Mutating an antibody Fv against a Clostridium DUF4280 protein

The target is a DUF4280 domain-containing protein from Clostridium: MGVEYIVRGAVMCCSCGSCPSNIKIPISHGSYVDNVPILNKTDNTTANISTFGICILTEKPCVVSPGQWTDVQEDKLISGNPALTTNSIMFTNCGGIIRFITSGQ

The starting Fv, numbered sequentially along its heavy (H:) and light (L:) chains, is: VH: QVQLQQSGPELVKPGVSVKISCKASGYDLSTYTIYWVKQRPGQGLEWIGWIFPFDGRTKYNEKFKGKATLTADTSSSTASMQLSSLTSEDSAVYFCARDHDNSMDYWGQGTSVTVSS VL: DIVLTQSPASLAVSLGQRATISCRASESLYYYGNDYLNWYQQKPGQPPKLLIYRASNLESGIPARFSGSGSRTDFTLTINPVEADDVATYYCQQLYGLPVTFGSGTKLEIK

The predicted pose of the binder on its target:
């Protein structure tokens, strides 16, 4: 599968979570693929990222403190910031890794 | 339209095994966790376990370890539960349900299993 | 295991009136800004149907006459006004901790 830009509704999983989560973007940056908003590196807050079910090890809700996106597309700027792609990942403060399963496209 | 279609009712004798299927349509099975739930009249709803079809990870309620085995085949968009060594206590309706955002947002229609002596 | 105690076990309500169903958890379901309690409706011969998730959020497509409230250990499902279509059994469910557990159910009837 080729590398794709991330749009609203892309499915993420966390390495410690029981369930995936869809990335959210309440207010679009103004760029779209087929009328669906594109996400960028700044989409790293609890408004974008919720929970991943229950943590397999702790057996409590898998709530992460979001960190920073890495492996972003540095040469494609969405509202001045690098676009997220299917290669982008986030290391969480509790040792989990968030990655994309789908682009939302 | 998201749909979970379960296999039909089973009438079986004690000691055999059955396999209940749950076929997903209208979404990609691999991207959502599937929960399995047992319901007996007067006993309410009991969680059996879950499976995340993307990588096959599972978690079981301790009560059902050794009784239930959860599998998924993403190429056929089907999650399955095998119940082994059936007894009358296993007579129930069994549901599959999709997890979304820490809730079970879509449910299969249920599969009745009746274990008769 | 987290025990969810529903009350009442059954209730009869006149059309157009308010129905209130309680769910009490044996420990707090609050975790980092959310209460992990859901409400389902189940009619005879049908699977459960999600009404309310994480205590107070109305599921898409569910009428606004359904609402959820409460926090930590005490939760309420409110149906106002009650309509004939609301005859069903209602279950609370926690997804805070394993094993996942459900309340024993509350049967709503029209009197």
């Amino acid at each position: 599968m080729g590398v794709e830009y991330i749009v609203r509704g892309a499915v993420m999983c966390c390495s410690c979570g029981s369930c995936p989560s869809n990335i959210k973007i309440p207010i679009s940056h103004g760029s779209y693929v087929d009328n669906v908003p594109i996400l960028n590196k700044t989409d790293n807050t609890t408004a974008n990222i919720s929970t991943f079910g229950i943590c397999i090890l702790t057996e409590k809700p898998c709530v992460v403190s979001p960190g920073q996106w890495t492996d972003v597309q540095e040469d494609k700027l969405i509202s001045g910031n690098p676009a997220l792609t299917t290669n982008s990942i986030m290391f969480t403060n509790c040792g989990g890794i968030i990655r994309f399963i789908t682009s939302g496209q | 339209q998201v749909q979970l279609q379960q296999s039909g009712p089973e009438l079986v004798k004690p000691g055999v095994s059955v396999k209940i299927s749950c076929k997903a349509s209208g979404y990609d099975l691999s991207t959502y966790t599937i929960y399995w739930v047992k319901q007996r009249p007067g006993q309410g709803l009991e969680w059996i376990g879950w499976i995340f079809p993307f990588d096959g990870r599972t978690k079981y309620n301790e009560k059902f370890k050794g009784k239930a085995t959860l599998t998924a085949d993403t190429s056929s968009s089907t999650a399955s539960m095998q119940l082994s060594s059936l007894t009358s206590e296993d007579s129930a309706v069994y549901f599959c349900a999709r997890d979304h955002d820490n809730s079970m947002d879509y449910w299969g229609q249920g599969t009745s299993v009746t274990v008769s002596s | 295991d987290i025990v969810l105690t529903q009350s009442p076990a059954s209730l009869a309500v006149s059309l157009g009136q308010r129905a209130t169903i309680s769910c009490r958890a044996s420990e707090s379901l609050y975790y980092y800004g959310n209460d992990y309690l859901n409400w389902y409706q189940q009619k005879p011969g049908q699977p459960p149907k999600l009404l309310i998730y994480r205590a107070s959020n109305l599921e898409s497509g569910i009428p606004a006459r359904f609402s959820g409230s409460g926090s930590r250990t005490d939760f309420t499902l409110t149906i106002n006004p009650v309509e004939a279509d609301d005859v069903a059994t209602y279950y609370c469910q926690q997804l805070y901790g394993l094993p996942v557990t459900f309340g024993s159910g509350t049967k709503l009837e029209i009197k």

Every structure and effect on binding below is computed, not measured.

1. H:F52 rests against target C13 and P20. After H:F52->L, does the Fv attach better than the starting design?

Prediction: Yes, it is modelled to attach better and becomes the incumbent, the design that further mutations build on. Leucine keeps target P20 but leaves C13. H:W50 now reaches target I56, and L:L98 gains a backbone hydrogen bond with target E59. The smaller side chain may let neighbouring loops settle closer.

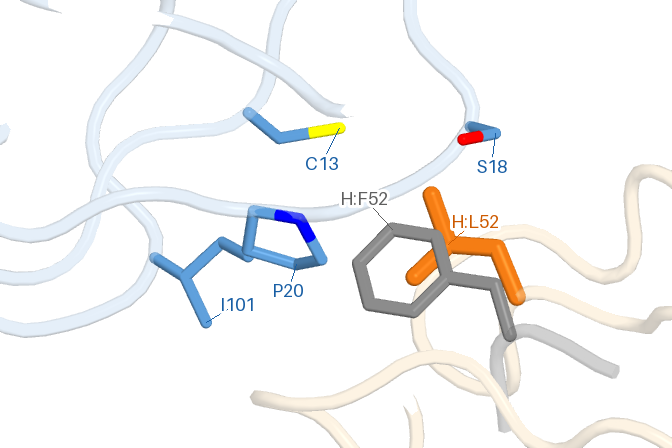
H:F52->L beside target C13 and P20, with the old side chain gray, the new one orange and target residues blue. Each close-up shows one of several predicted models, with close polar atoms joined by dashes; the text goes by what most predictions agree on, which may be fewer bonds.

2. H:K59 forms a salt bridge with target E59, H:N102 hydrogen-bonds to the backbone of target G53, and L:Y36 lies against target P61. Does binding get worse or better with H:K59->V, H:N102->L and L:Y36->I?

Prediction: Worse, most likely, so the incumbent stays. H:V59 meets target I56 and H:L102 meets target C19 and G53, while L:I36 has no lasting contact. L:Y31 gains hydrogen bonds, but these apparently cannot replace what is lost. No single mutation can be blamed.

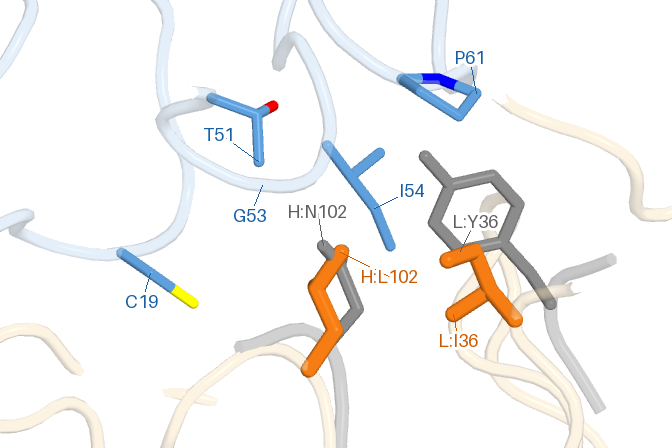
H:N102->L and L:Y36->I with target C19, G53 and P61.

3. H:D99 sits against target C19. Would H:D99->A give a better binder than the incumbent?

Prediction: No, an equivalent binder is expected, and aspartate stays. Alanine only grazes target C19, suggesting that this contact contributes little.

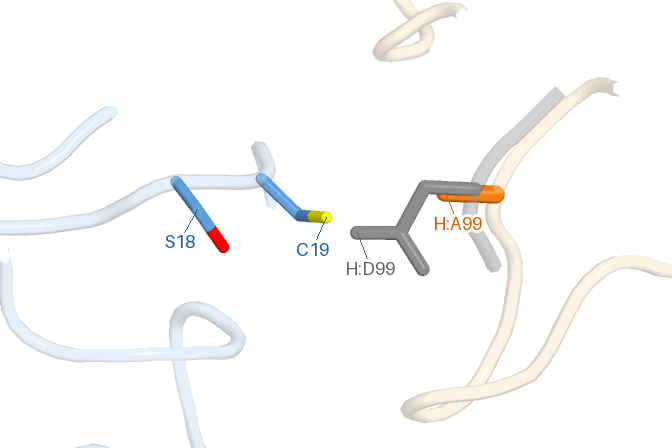
H:D99->A near target S18 and C19.

4. In CDR-L3, L:Y96 lies against target K60 and P61, while L:L98 touches target I54 and E59, bonding to the latter's backbone. After L:Y96->D and L:L98->E, does the Fv attach better?

Prediction: Yes, computed attachment improves, and both mutations are kept. L:D96 makes a salt bridge and a backbone hydrogen bond with target K60, which gives up its bridge to L:E27. L:E98 retains leucine's contacts despite the like charge of target E59. The new charge pairing may outweigh that repulsion, though neither mutation is tested alone.

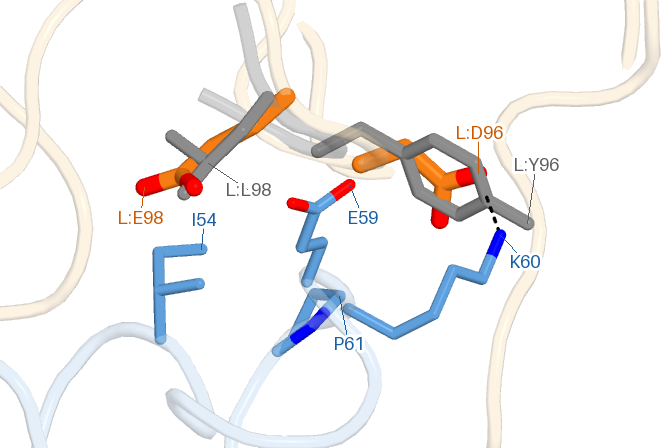
L:Y96->D and L:L98->E with target I54, E59, K60 and P61.

5. H:K59 still pairs with target E59, and L:Y32 leans on target V63. Is binding worse or better with H:K59->G and L:Y32->L?

Prediction: Most likely worse, and both are dropped. Leucine still reaches target V63 and H:N102 gains a hydrogen bond to target T51, but glycine makes no steady contact. The missing salt bridge, shared with step 2, is a plausible cause.

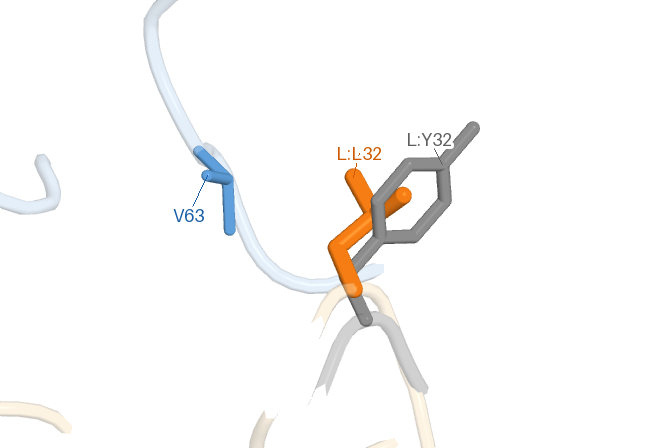
L:Y32->L beside target V63.

6. L:Y36, in CDR-L1, contacts target P61. Would ordering L:Y36->R yield a better binder?

Prediction: No, a worse binder is expected, so tyrosine stays. Arginine still touches target P61, and contacts form elsewhere, but H:N102 loses its hydrogen bond to target G53. An aromatic ring probably suits proline better than a flexible, charged side chain does.

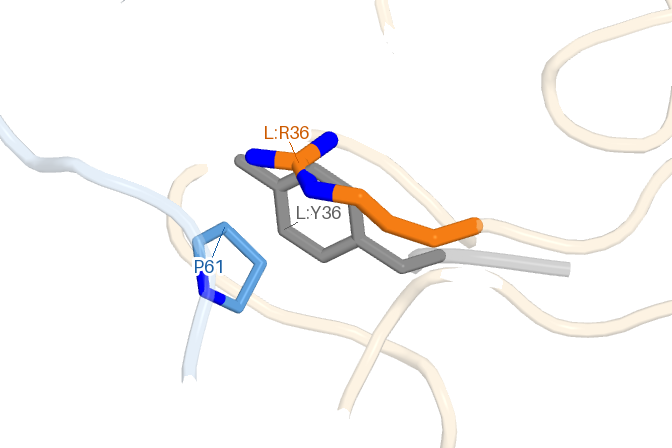
L:Y36->R beside target P61.

7. L:L95 touches target I54. Does the Fv attach better after L:L95->F?

Prediction: Yes, it is modelled to attach better, making this the incumbent. Phenylalanine keeps the same partner, and H:N102 gains a hydrogen bond to target T51. The larger hydrophobic side chain may fill the space beside the isoleucine more completely.

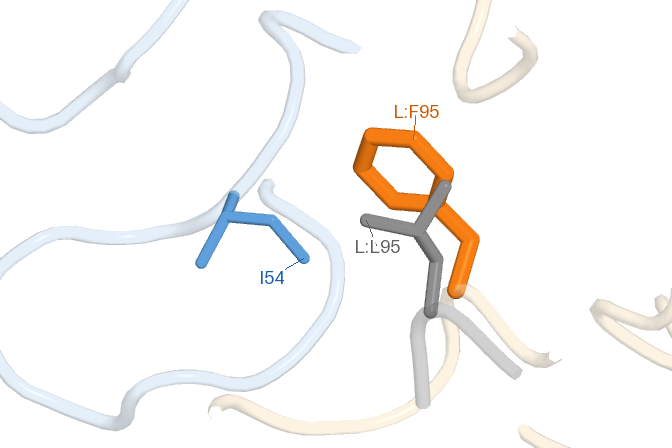
L:L95->F beside target I54.

8. L:G97 only brushes target E59. Does L:G97->N make binding worse or better?

Prediction: Most likely neither, and the incumbent stands. Asparagine skims target T58, E59 and K60, apparently too lightly to matter. H:R57 picks up target I56, while H:N102 loses its bond to target T51.

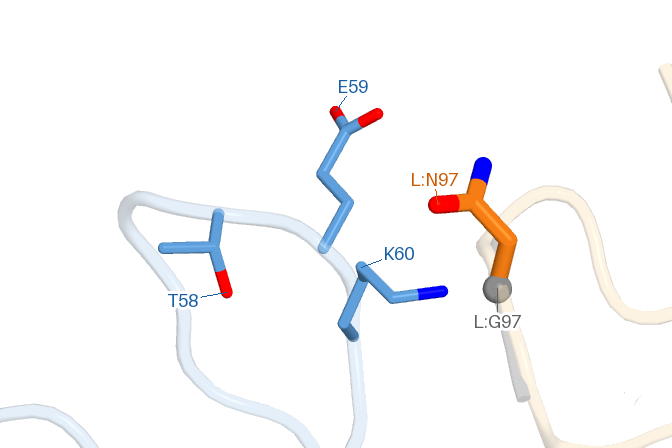
L:G97->N near target T58, E59 and K60.

9. H:F54, in CDR-H2, rests on I101 in a target strand. Would H:F54->Y give a better binder?

Prediction: No, the computed binder is equivalent, so the incumbent is unchanged. Tyrosine makes the same contact, suggesting that the ring does the work and the hydroxyl adds little.

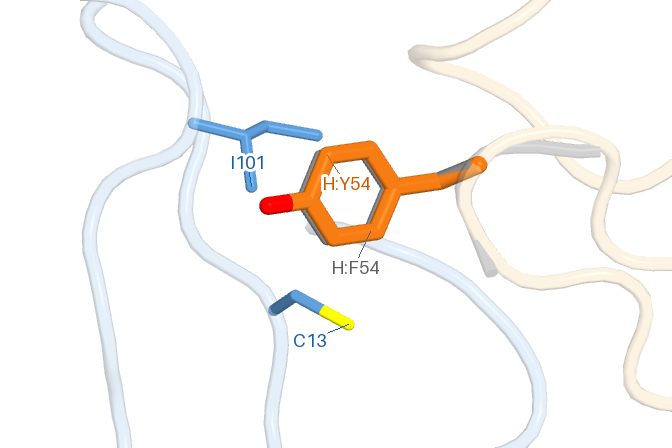
H:F54->Y with target C13 and I101.

10. H:D99 touches target C19, L:D96 pairs with target K60, and L:E98 contacts target I54 and E59. After H:D99->A, L:D96->Y and L:E98->L, does the Fv attach better?

Prediction: No, it is expected to attach far less well, and the set is discarded. L:Y96 lies against target K60 and P61 without the salt bridge or hydrogen bond. L:L98 keeps its neighbours but lacks the backbone bond to target E59, and H:N102 loses its bond to target T51. Since the alanine is neutral in step 3, undoing step 4 is the likelier cause.

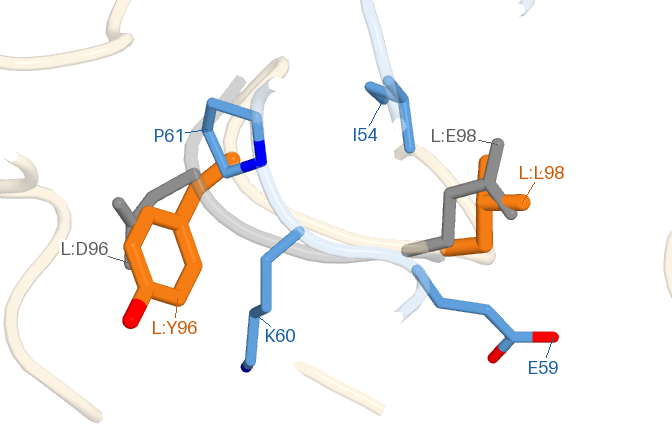
L:D96->Y and L:E98->L with target I54, E59, K60 and P61.

11. H:T33 hydrogen-bonds to the backbone of target S18 and touches C19, H:F54 meets target I101, and H:K59 pairs with target E59. Does binding get worse or better with H:T33->V, H:F54->P and H:K59->P?

Prediction: Far worse, most likely, and none is kept. The Fv cannot be placed reliably on the target, so its contacts are unknown. Losing a hydroxyl, a ring and a charge could each hurt, and the prolines may distort the backbone.

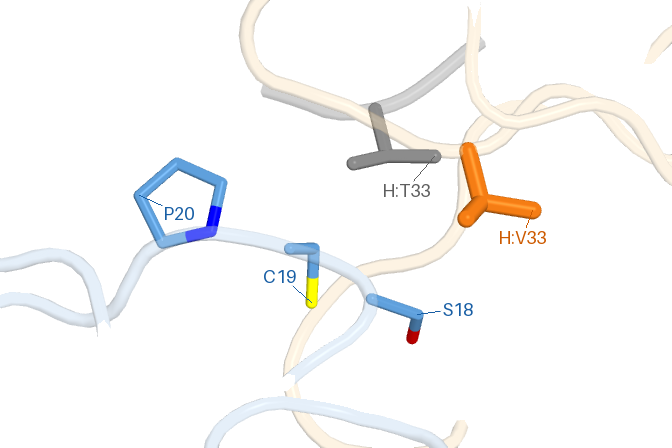
H:T33->V with target S18, C19 and P20.

12. H:T33, in CDR-H1, sits close against target S18 and C19. Would H:T33->R alone give a better binder?

Prediction: No, a far worse binder is expected, and threonine stays. No trustworthy bound arrangement emerges. Arginine is probably too long for a spot where a short side chain bonds to the target's backbone.

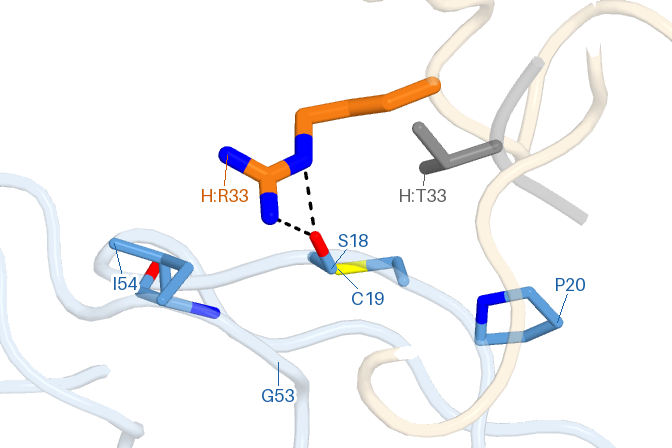
H:T33->R with target S18, C19, P20, G53 and I54.

13. H:S30 makes only glancing contact with target P20 and I101. After H:S30->T, does the Fv attach better?

Prediction: No, modelled attachment is about as before, so serine stays. Threonine's contacts are equally faint, and H:R57 loses touch with target S15. This position seems too peripheral for an extra methyl group to matter.

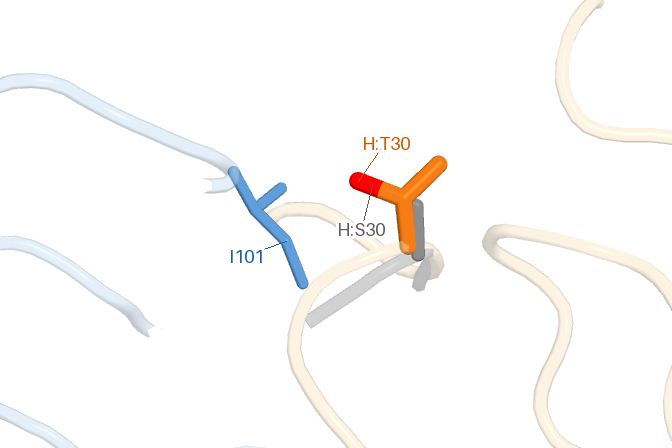
H:S30->T near target I101.

14. H:F54 contacts target I101, and L:E98 lies against target I54 and E59, with a backbone bond to the latter. Is binding worse or better with H:F54->W and L:E98->Q?

Prediction: Most likely far worse, leaving the incumbent in place. The modelled complex is too uncertain for contacts to explain why. Tryptophan may be too bulky, or the glutamate may help despite its acidic neighbour.

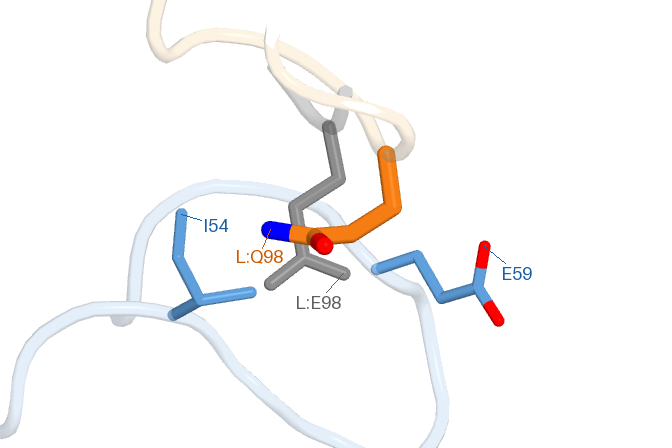
L:E98->Q with target I54 and E59.

15. H:F54 rests on target I101, while H:D101 only brushes target T51 and L:G97 only brushes target E59. Would ordering H:F54->Y, H:D101->Q and L:G97->N give a better binder?

Prediction: Yes, a better binder is expected, and all three join the incumbent. H:Q101 hydrogen-bonds to target S50 and lies against T51. H:Y54 keeps the ring contact, and L:N97 stays marginal. Those two are individually neutral in steps 8 and 9, which points to glutamine's longer reach, although a joint effect remains possible.

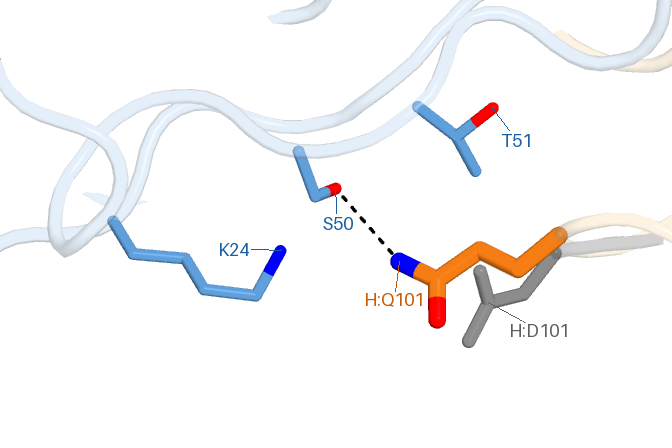
H:D101->Q with target K24, S50 and T51.

16. H:N102, in CDR-H3, hydrogen-bonds to target T51 and the backbone of G53. Does the Fv attach better after H:N102->L?

Prediction: No, computed attachment is about the same, and asparagine stays. Leucine nestles against target G53, I54 and P61, while L:F95 loses target I54. Hydrophobic contact seems to offset the lost bonds, which also makes this mutation a less likely culprit in step 2.

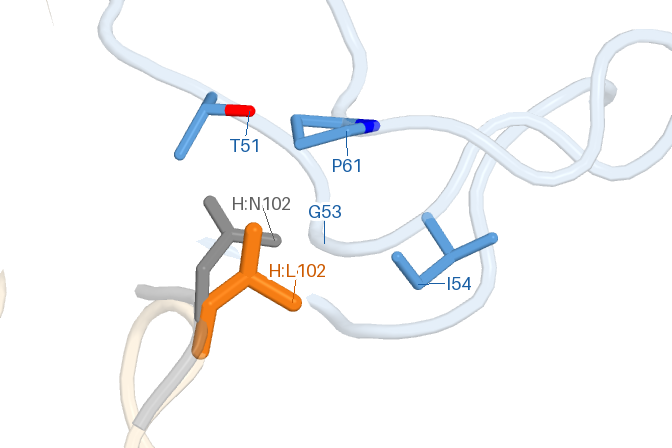
H:N102->L with target T51, G53, I54 and P61.

17. L:N97 lightly touches target T58, E59 and K60. Does binding get worse or better with L:N97->T?

Prediction: Most likely neither, so the incumbent holds. Threonine contacts and hydrogen-bonds to target K60, but L:D96 loses its backbone bond to that lysine. One interaction appears simply to replace the other.

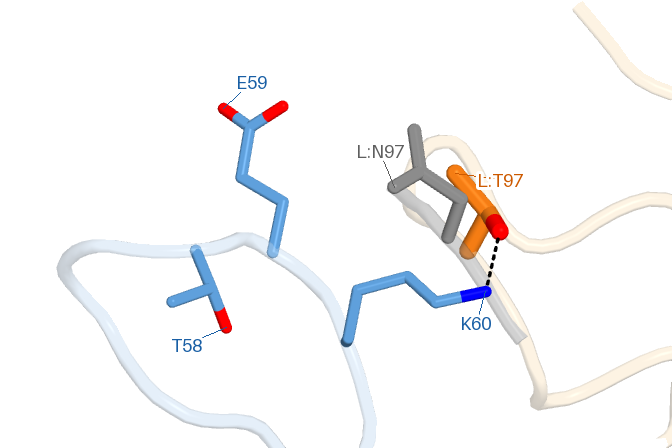
L:N97->T with target T58, E59 and K60.

The best design overall comes from step 15 and is predicted to bind far better than the start, with a confidently modelled interface. It carries H:F52->L, H:F54->Y, H:D101->Q, L:L95->F, L:Y96->D, L:G97->N and L:L98->E.

Its sequence is: VH: QVQLQQSGPELVKPGVSVKISCKASGYDLSTYTIYWVKQRPGQGLEWIGWILPYDGRTKYNEKFKGKATLTADTSSSTASMQLSSLTSEDSAVYFCARDHQNSMDYWGQGTSVTVSS VL: DIVLTQSPASLAVSLGQRATISCRASESLYYYGNDYLNWYQQKPGQPPKLLIYRASNLESGIPARFSGSGSRTDFTLTINPVEADDVATYYCQQFDNEPVTFGSGTKLEIK

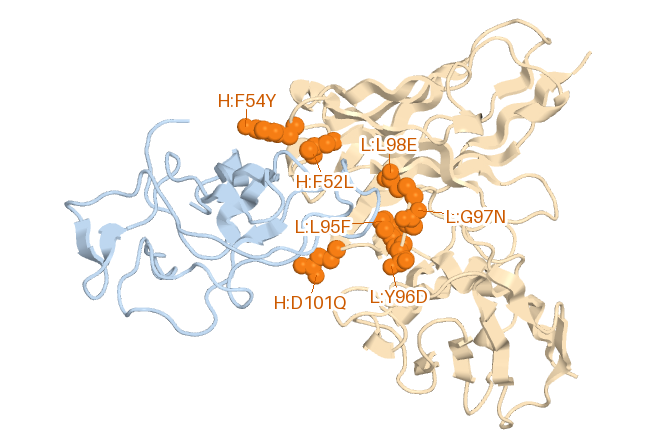
The final complex, with the target pale blue, the Fv pale orange and side chains that differ from the start as orange spheres.

What does this target want from a binder? Around target E59 and K60, the predictions favor the acidic pair L:D96 and L:E98, with the aspartate bridging to the lysine, and probably a positive H:K59 opposite target E59. Nearby, they favor aromatic rings on nonpolar residues: L:F95 on target I54 and L:Y36 on target P61.

Along target S18 to P20, they favor compact side chains, with H:T33 bonding to the backbone and leucine preferred to phenylalanine at H:52. Target I101 accepts phenylalanine or tyrosine at H:54. Target S50 and T51 appear to suit a long, neutral, polar H:Q101, while H:102 can offer either hydrogen bonds or hydrophobic contact. The individual changes tried at H:30, H:99 and L:97 make little difference.

The predictions argue against arginine at H:33 or L:36, and against undoing the acidic pair. Removing H:K59, introducing prolines in CDR-H2, and combining H:W54 with L:Q98 also look unfavorable, though that evidence comes only from mutations made together.